Substitutions in a minibinder against ribosomal protein uL18

The target is large ribosomal subunit protein uL18 from Treponema denticola: MDKKRNDKDRKRFKRKMHIRKSIFGTAERPRMTVFRSNKRISVQVIDDVEGKTLAAVSTMEEALRSLKVNVESGAKVGEEIGKRLKEKNIDTVVFDRNGYLYHGVVKAVADGARKTGIKF

The starting binder is: SEAERLAREIARLLREGRSGEALRLIEDFVRRMRREAGGRHEKAMKRLTDAMKKFIAEFNELEDPEDKEEFAAEIEDQFTIIFRAAVKLANQ

Predicted complex (target, then binder):
């Protein structure tokens, strides 16, 4: 086994985990991006052509303020943004993980939106 | 369409390591769209240009040829969308 080859594979994996590729949204296929802190989850759906937020959900909202930062709450946030998108006749988005790894809370938001019929 | 052909050419140039030429094509196209728009939608045109420049910068940071090829294909798709958006703005 070539040790240089194994080190190259490990370094490539680490670089791929940290690389954030840009995502561009339009009115027809807007960019859904997730923000999370220690206490809050928020999601914005953005038209990058116009620089305009088309829909958003935040756990700062009174109805959602009791939600914590966990997978269950991420799913509920995802369901809510999905509902708001459908109310605006938006059925397709491109997902922007915003530099977070696609797992845990971030994945739960995407899965929640997907359950409402949103296509990625 | 012109958007598809231009996006394909930019992806080709990026695959060949010719980013400066790709950037010149973008700037020439956007300059024409801005002229056709008569100065309307300047903020949107800047957003489109800045987004494309960011894609190219990210492409140039990649080292693995497989990653570069995957991203070049993505750039072709994304830039087709962006060029069509620029044409739409120019006609508004």
């Amino acid at each position: 086994m070539d040790k240089k080859r194994n080190d190259k594979d490990r370094k490539r994996f680490k670089r791929k985990m940290h690389i954030r590729k840009s995502i561009f949204g339009t009115a027809e296929r807007p960019r859904m991006t997730v923000f999370r802190s220690n206490k809050r989850i928020s999601v914005q759906v953005i038209d990058d052509v116009e620089g305009k937020t088309l829909a958003a959900v935040s756990t700062m909202e009174e109805a959602l303020r009791s939600l914590k930062v966990n997978v269950e709450s991420g799913a509920k946030v995802g369901e809510e943004i999905g509902k708001r998108l459908k109310e605006k006749n938006i059925d397709t988005v491109v997902f922007d993980r915003n530099g977070y790894l696609y797992h845990g809370v971030v994945k739960a938001v995407a899965d929640g939106a997907r359950k409402t019929g949103i296509k990625f | 369409s012109e958007a598809e052909r231009l996006a394909r050419e930019i992806a080709r140039l990026l695959r060949e390591g010719r980013s400066g030429e790709a950037l010149r094509l973008i700037e020439d196209f956007v300059r024409r769209m801005r002229r056709e728009a008569g100065g309307r939608h300047e903020k949107a045109m800047k957003r489109l240009t800045d987004a494309m420049k960011k894609f190219i910068a990210e492409f140039n940071e990649l080292e693995d040829p497989e990653d570069k090829e995957e991203f070049a294909a993505e750039i072709e798709d994304q830039f087709t969308i962006i060029f069509r958006a620029a044409v739409k703005l120019a006609n508004q």

Every structure and binding outcome described here is computed, not measured.

The first mutant changes phenylalanine 55 to lysine in the binder's third helix, and is predicted to be strongly deleterious. Phe55 lies against target Ser22 and Ile23, whereas lysine reaches only Ser22. A charged side chain probably suits this partly nonpolar loop poorly, despite a new salt bridge from binder Glu70 to target Arg20. The starting design remains the reference for comparison.

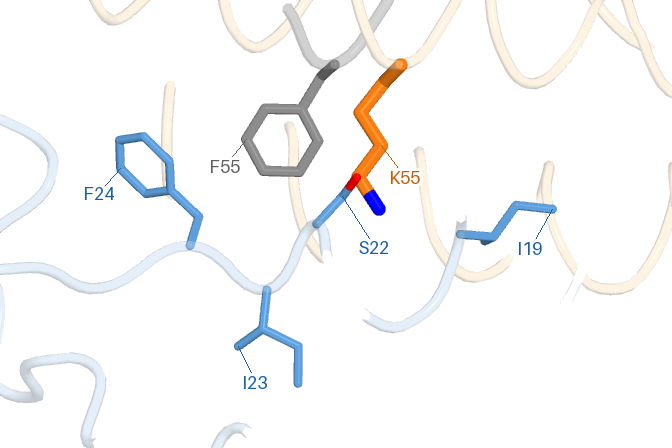
Phenylalanine 55 to lysine near target Ser22, Ile23 and Phe24, with the old side chain gray, the new one orange and target residues blue. Throughout, dashed lines are the polar contacts of just the one model drawn; a bond that most other predictions lack is treated as absent in the text.

Changing phenylalanine 55 to leucine and glutamate 63 to lysine is predicted to be neutral, so the reference stays. Leu55 also touches only Ser22, and loop residue 63 gives up a marginal contact with target Arg15. Since leucine and lysine both lose target Ile23, lysine's charge is the likelier cause of the earlier penalty.

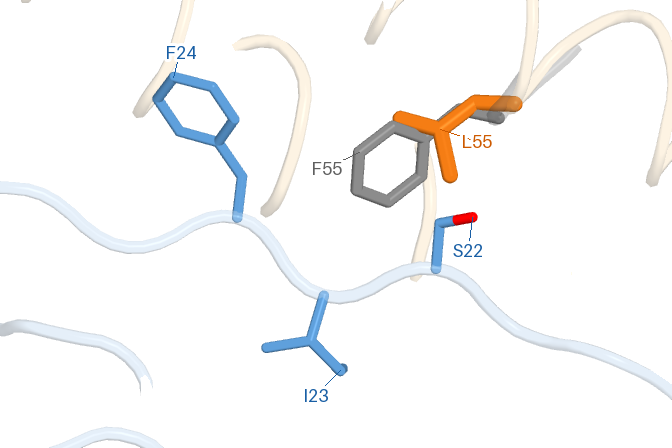
Phenylalanine 55 to leucine beside target Ser22, Ile23 and Phe24.

With glutamate 58 to leucine, in the third helix, the modelled interface deteriorates sharply. Glu58 rests against target Lys21 and hydrogen-bonds to Ser22. Leucine's side chain cannot make that bond, and the mutant has no reliable predicted placement on the target.

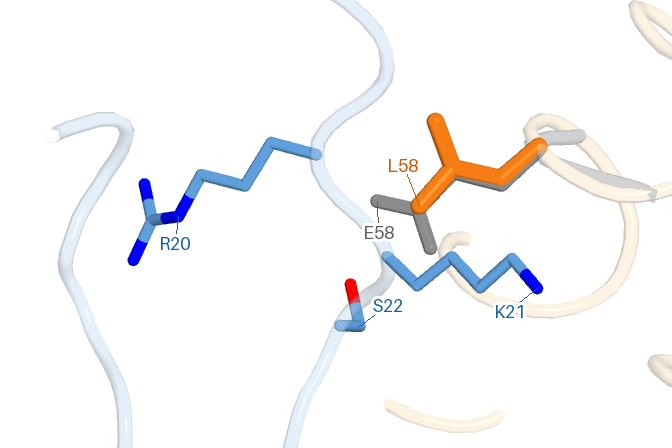
Glutamate 58 to leucine, overlaid on the reference complex, near target Arg20, Lys21 and Ser22.

Glutamate 58 to aspartate is computed to be highly unfavorable, again without a dependable binding arrangement. Aspartate keeps the charge but is one carbon shorter, suggesting that reach to target Ser22 matters as well. Glu58 stays.

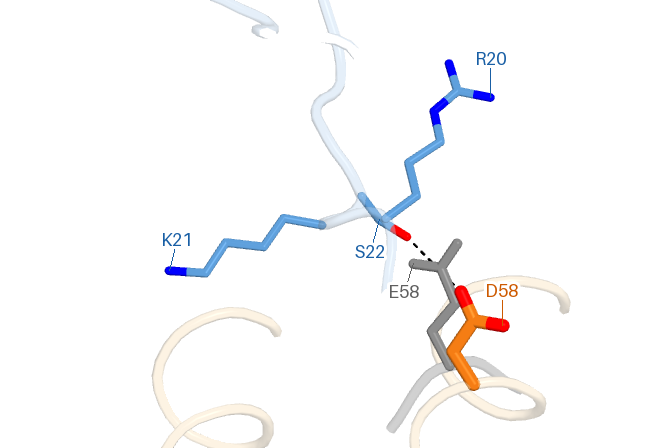
Glutamate 58 to aspartate near target Arg20, Lys21 and Ser22.

For lysine 46 to arginine with isoleucine 81 to methionine, the predicted effect is positive. Position 46 has no lasting target contact either way. In the fourth helix, Ile81 only grazes target Thr26, while the longer methionine lies against Arg29, which also gains a salt bridge from binder Asp77. These gains plausibly outweigh lost packing on target Val49 and Glu50, though neither substitution is tested alone. This mutant becomes the reference.

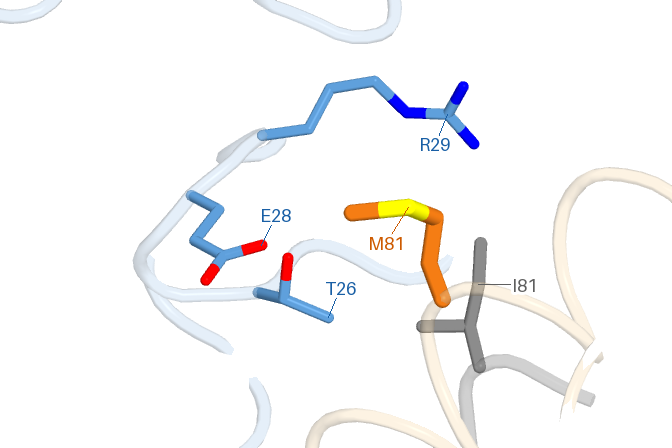
Isoleucine 81 to methionine among target Thr26, Glu28 and Arg29.

The modelled interface improves with leucine 48 to methionine in the third helix. Leu48 touches target Phe24 in the reference, and methionine covers both Phe24 and Val49, probably because its flexible, nonpolar chain can span them. Binder Met81 and Ala85 also settle against target Glu28 and Thr26, although Lys88 loses its salt bridge to target Glu28 and Leu89 its packing on target Val49. Met48 is carried forward.

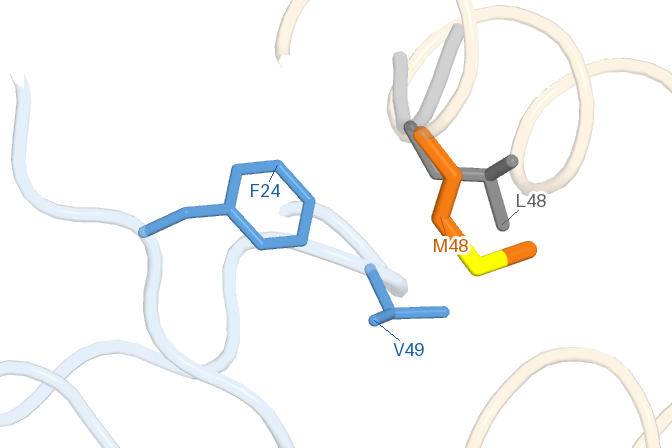
Leucine 48 to methionine beside target Phe24 and Val49.

Combining phenylalanine 55 to valine with glutamate 58 to arginine is predicted to be severely deleterious, and both are dropped. The small valine keeps target Ser22 but loses Phe24, which Phe55 touches in this reference. Arg58 still hydrogen-bonds to Ser22, but brings positive charge to a loop carrying target Arg20 and Lys21. Either change could be responsible.

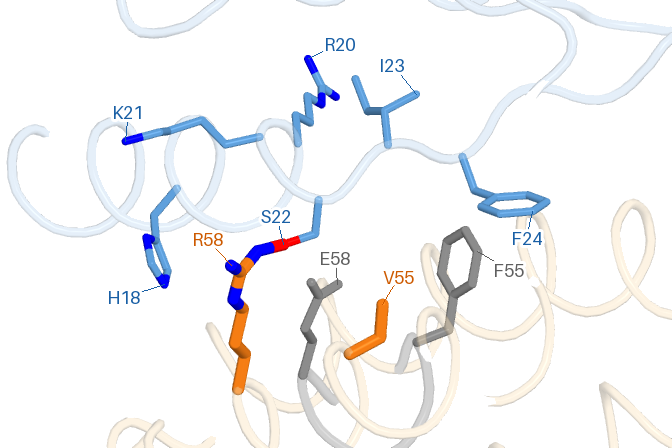
Phenylalanine 55 to valine and glutamate 58 to arginine along the target stretch from His18 to Phe24.

Phenylalanine 71 to arginine, in the fourth helix, makes little predicted difference and is not kept. Phe71 has no persistent target contact, while arginine leans on target Lys21 and hydrogen-bonds to the Ser22 backbone. Lost packing by binder Met81 and Ala85 may cancel that gain.

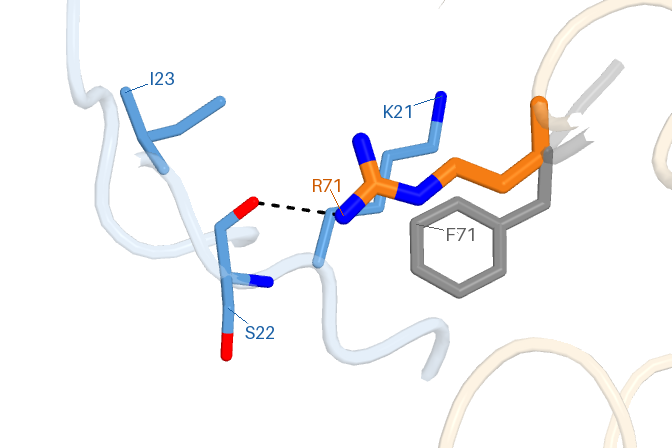
Phenylalanine 71 to arginine near target Lys21, Ser22 and Ile23.

The predicted effect of arginine 47 to tyrosine with leucine 89 to glutamine is strongly negative, and the reference stands. Arg47, in the third helix, hydrogen-bonds to the backbone of target Val49 and Glu50, which Leu89 in the fourth merely brushes. The mutant cannot be placed with confidence. Losing arginine's long hydrogen-bond donor is a plausible cause, but Gln89 may contribute.

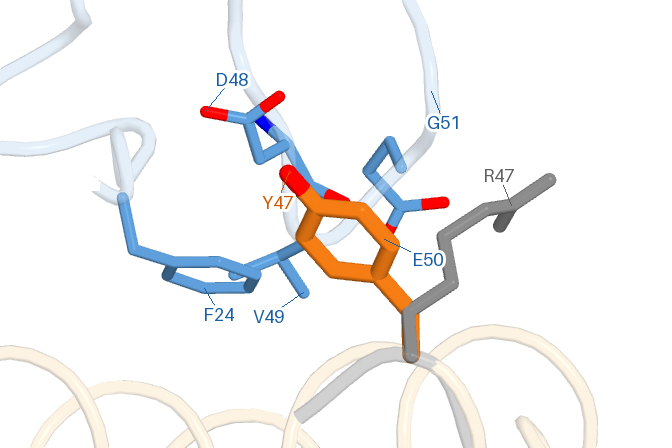
Arginine 47 to tyrosine, overlaid on the reference complex, near target Phe24, Asp48, Val49 and Glu50.

Aspartate 64 to serine with glutamate 74 to aspartate leaves the modelled interface about as good as before. Loop residue 64 surrenders its salt bridge to target Arg15, while Asp74 in the fourth helix forms one with target Arg20, where Glu74 had no stable partner. This looks like an even trade, and neither is retained.

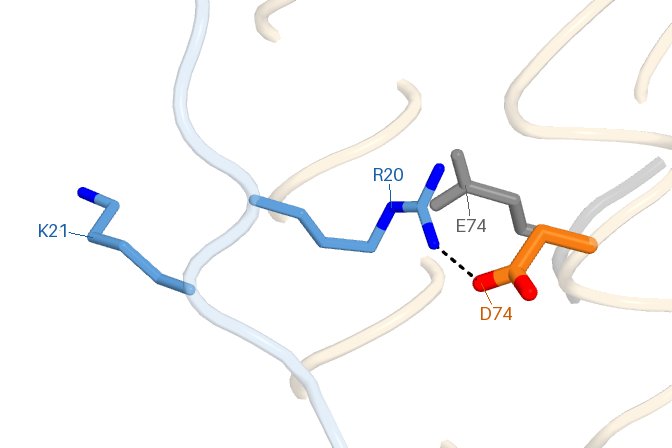
Glutamate 74 to aspartate near target Arg20 and Lys21.

Phenylalanine 71 to leucine together with leucine 89 to aspartate is computed to be unfavorable, so both are discarded. Leu71, like Phe71, makes no sustained contact, but Asp89 puts negative charge near target Glu50, making repulsion a likely explanation. Binder Phe55 and Leu62 also lose their packing on target Phe24 and Ile19, respectively.

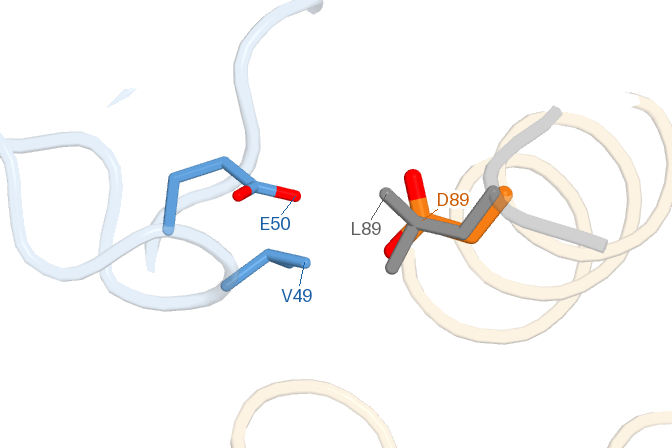
Leucine 89 to aspartate beside target Val49 and Glu50.

Phenylalanine 71 to isoleucine is predicted to be neutral, leaving the reference in place. Isoleucine adds nonpolar contact with target Ile19 and Arg20, and binder Glu74 pairs with target Lys16. The same Phe55 and Leu62 contacts vanish as in the previous mutant, which points further toward Asp89 as that mutant's problem.

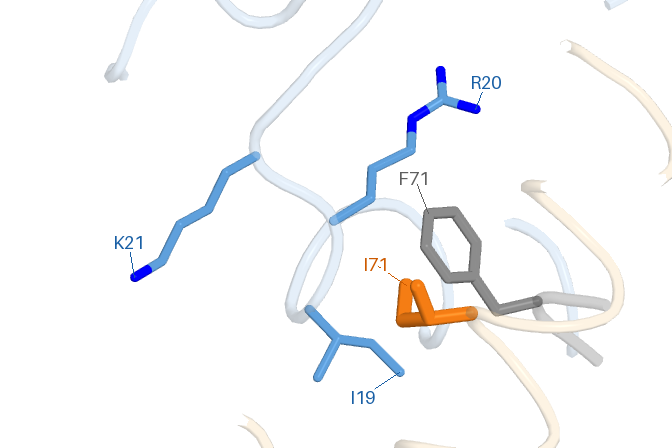
Phenylalanine 71 to isoleucine near target Ile19, Arg20 and Lys21.

Phenylalanine 55 to methionine with alanine 73 to arginine is predicted to be beneficial, and this mutant becomes the reference. Met55 keeps target Ser22 but loses Phe24, and position 73 in the fourth helix has no steady partner before or after. Binder Glu70 gains a salt bridge to target Lys21, but the substituted residues' own contacts do not explain the result.

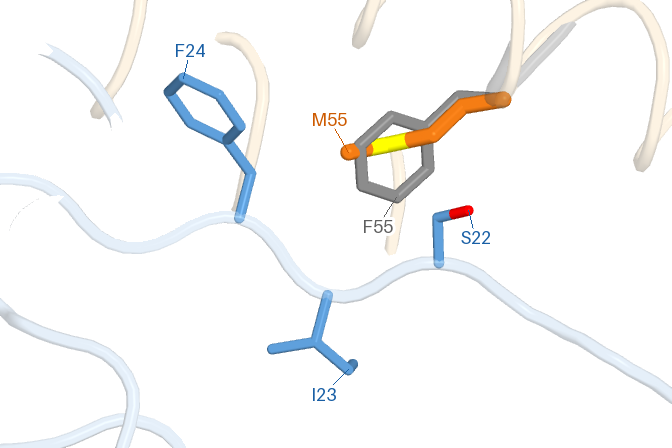
Phenylalanine 55 to methionine beside target Ser22, Ile23 and Phe24.

The computed outcome is essentially unchanged by glutamate 66 to arginine, in the fourth helix, and Glu66 stays. Its salt bridge to target Arg12 disappears, as do those from binder Asp67 to target Arg15 and binder Arg84 to target Glu28. These pairings may be exposed enough to water to contribute little.

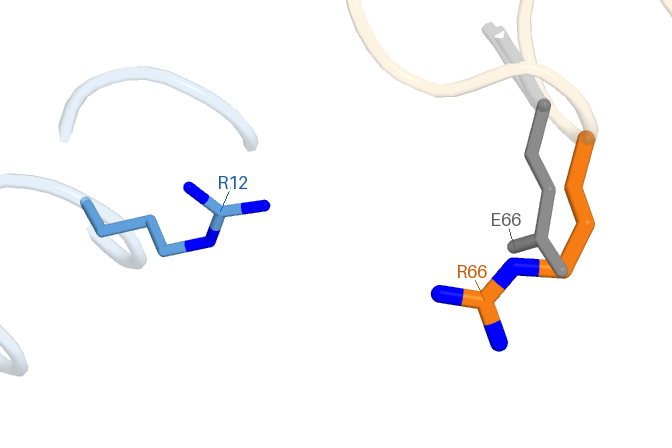
Glutamate 66 to arginine near target Arg12.

With arginine 47 to tryptophan and methionine 81 to tyrosine, the modelled interface deteriorates, and neither is adopted. Tyr81 keeps methionine's contacts with target Glu28 and Arg29. Trp47 exchanges the backbone hydrogen bond to target Val49 for packing against Phe24, Asp48 and Val49. Binder Met48 loses Phe24, so the bulky ring may be crowding its neighbor.

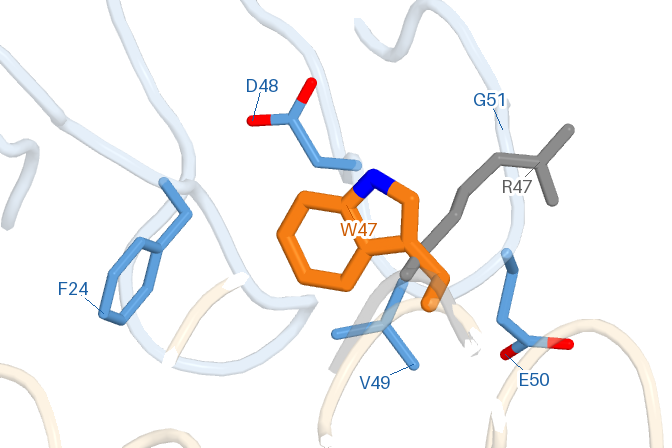
Arginine 47 to tryptophan near target Phe24, Asp48, Val49 and Glu50.

Arginine 47 to valine with isoleucine 82 to tyrosine is computed to be very unfavorable. Valine is short, cannot replace the hydrogen bond and scarcely reaches target Asp48 and Val49. In the fourth helix, Ile82 sits on target Phe24, but tyrosine meets Thr26 and Val49 instead. The binder shifts and its Met48 also leaves Phe24, suggesting a disrupted hydrophobic center.

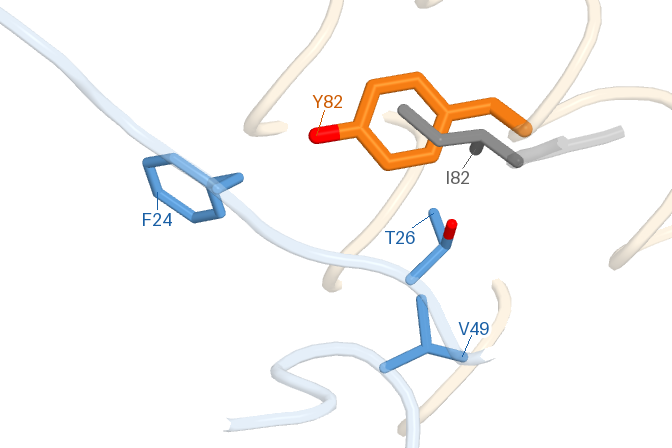
Isoleucine 82 to tyrosine among target Phe24, Thr26 and Val49.

The best design therefore carries Arg46, Met48, Met55, Arg73 and Met81. It is predicted to be far better than the start, with a confidently modelled interface: SEAERLAREIARLLREGRSGEALRLIEDFVRRMRREAGGRHEKAMRRMTDAMKKMIAEFNELEDPEDKEEFAREIEDQFTMIFRAAVKLANQ

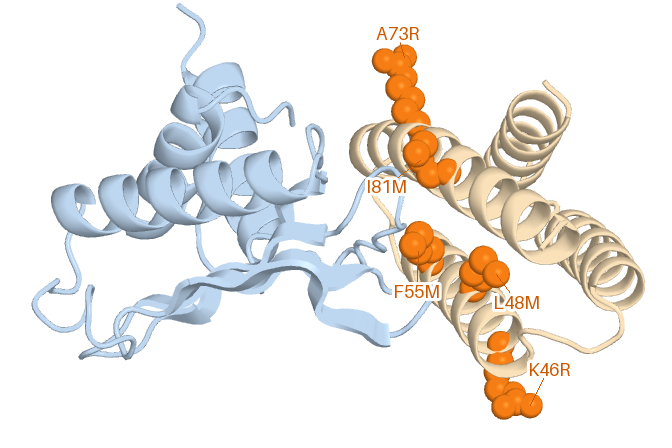
The final complex, with the target pale blue, the binder pale orange and side chains that differ from the start as orange spheres.

The predictions favor nonpolar cover for target Phe24 and Val49, supplied by binder Ala44, Met48, Ala51 and Ile82, with methionine preferred over leucine at 48. They favor glutamate at 58 to hydrogen-bond with target Ser22, a medium or large nonpolar residue at 55, and methionine at 81 against target Glu28 and Arg29. Arg47, bonded to the target's Val49 backbone, also appears important, though it is only replaced alongside other changes.

Acidic binder residues complement the target's Arg12, Arg15, Lys16, Lys21 and Arg29, but some of these salt bridges seem dispensable, and position 71 is tolerant. The predictions argue against lysine at 55 and against shortening Glu58 or removing its charge. More tentatively, they disfavor aspartate at 89 near target Glu50 and large aromatic rings at 47 or 82.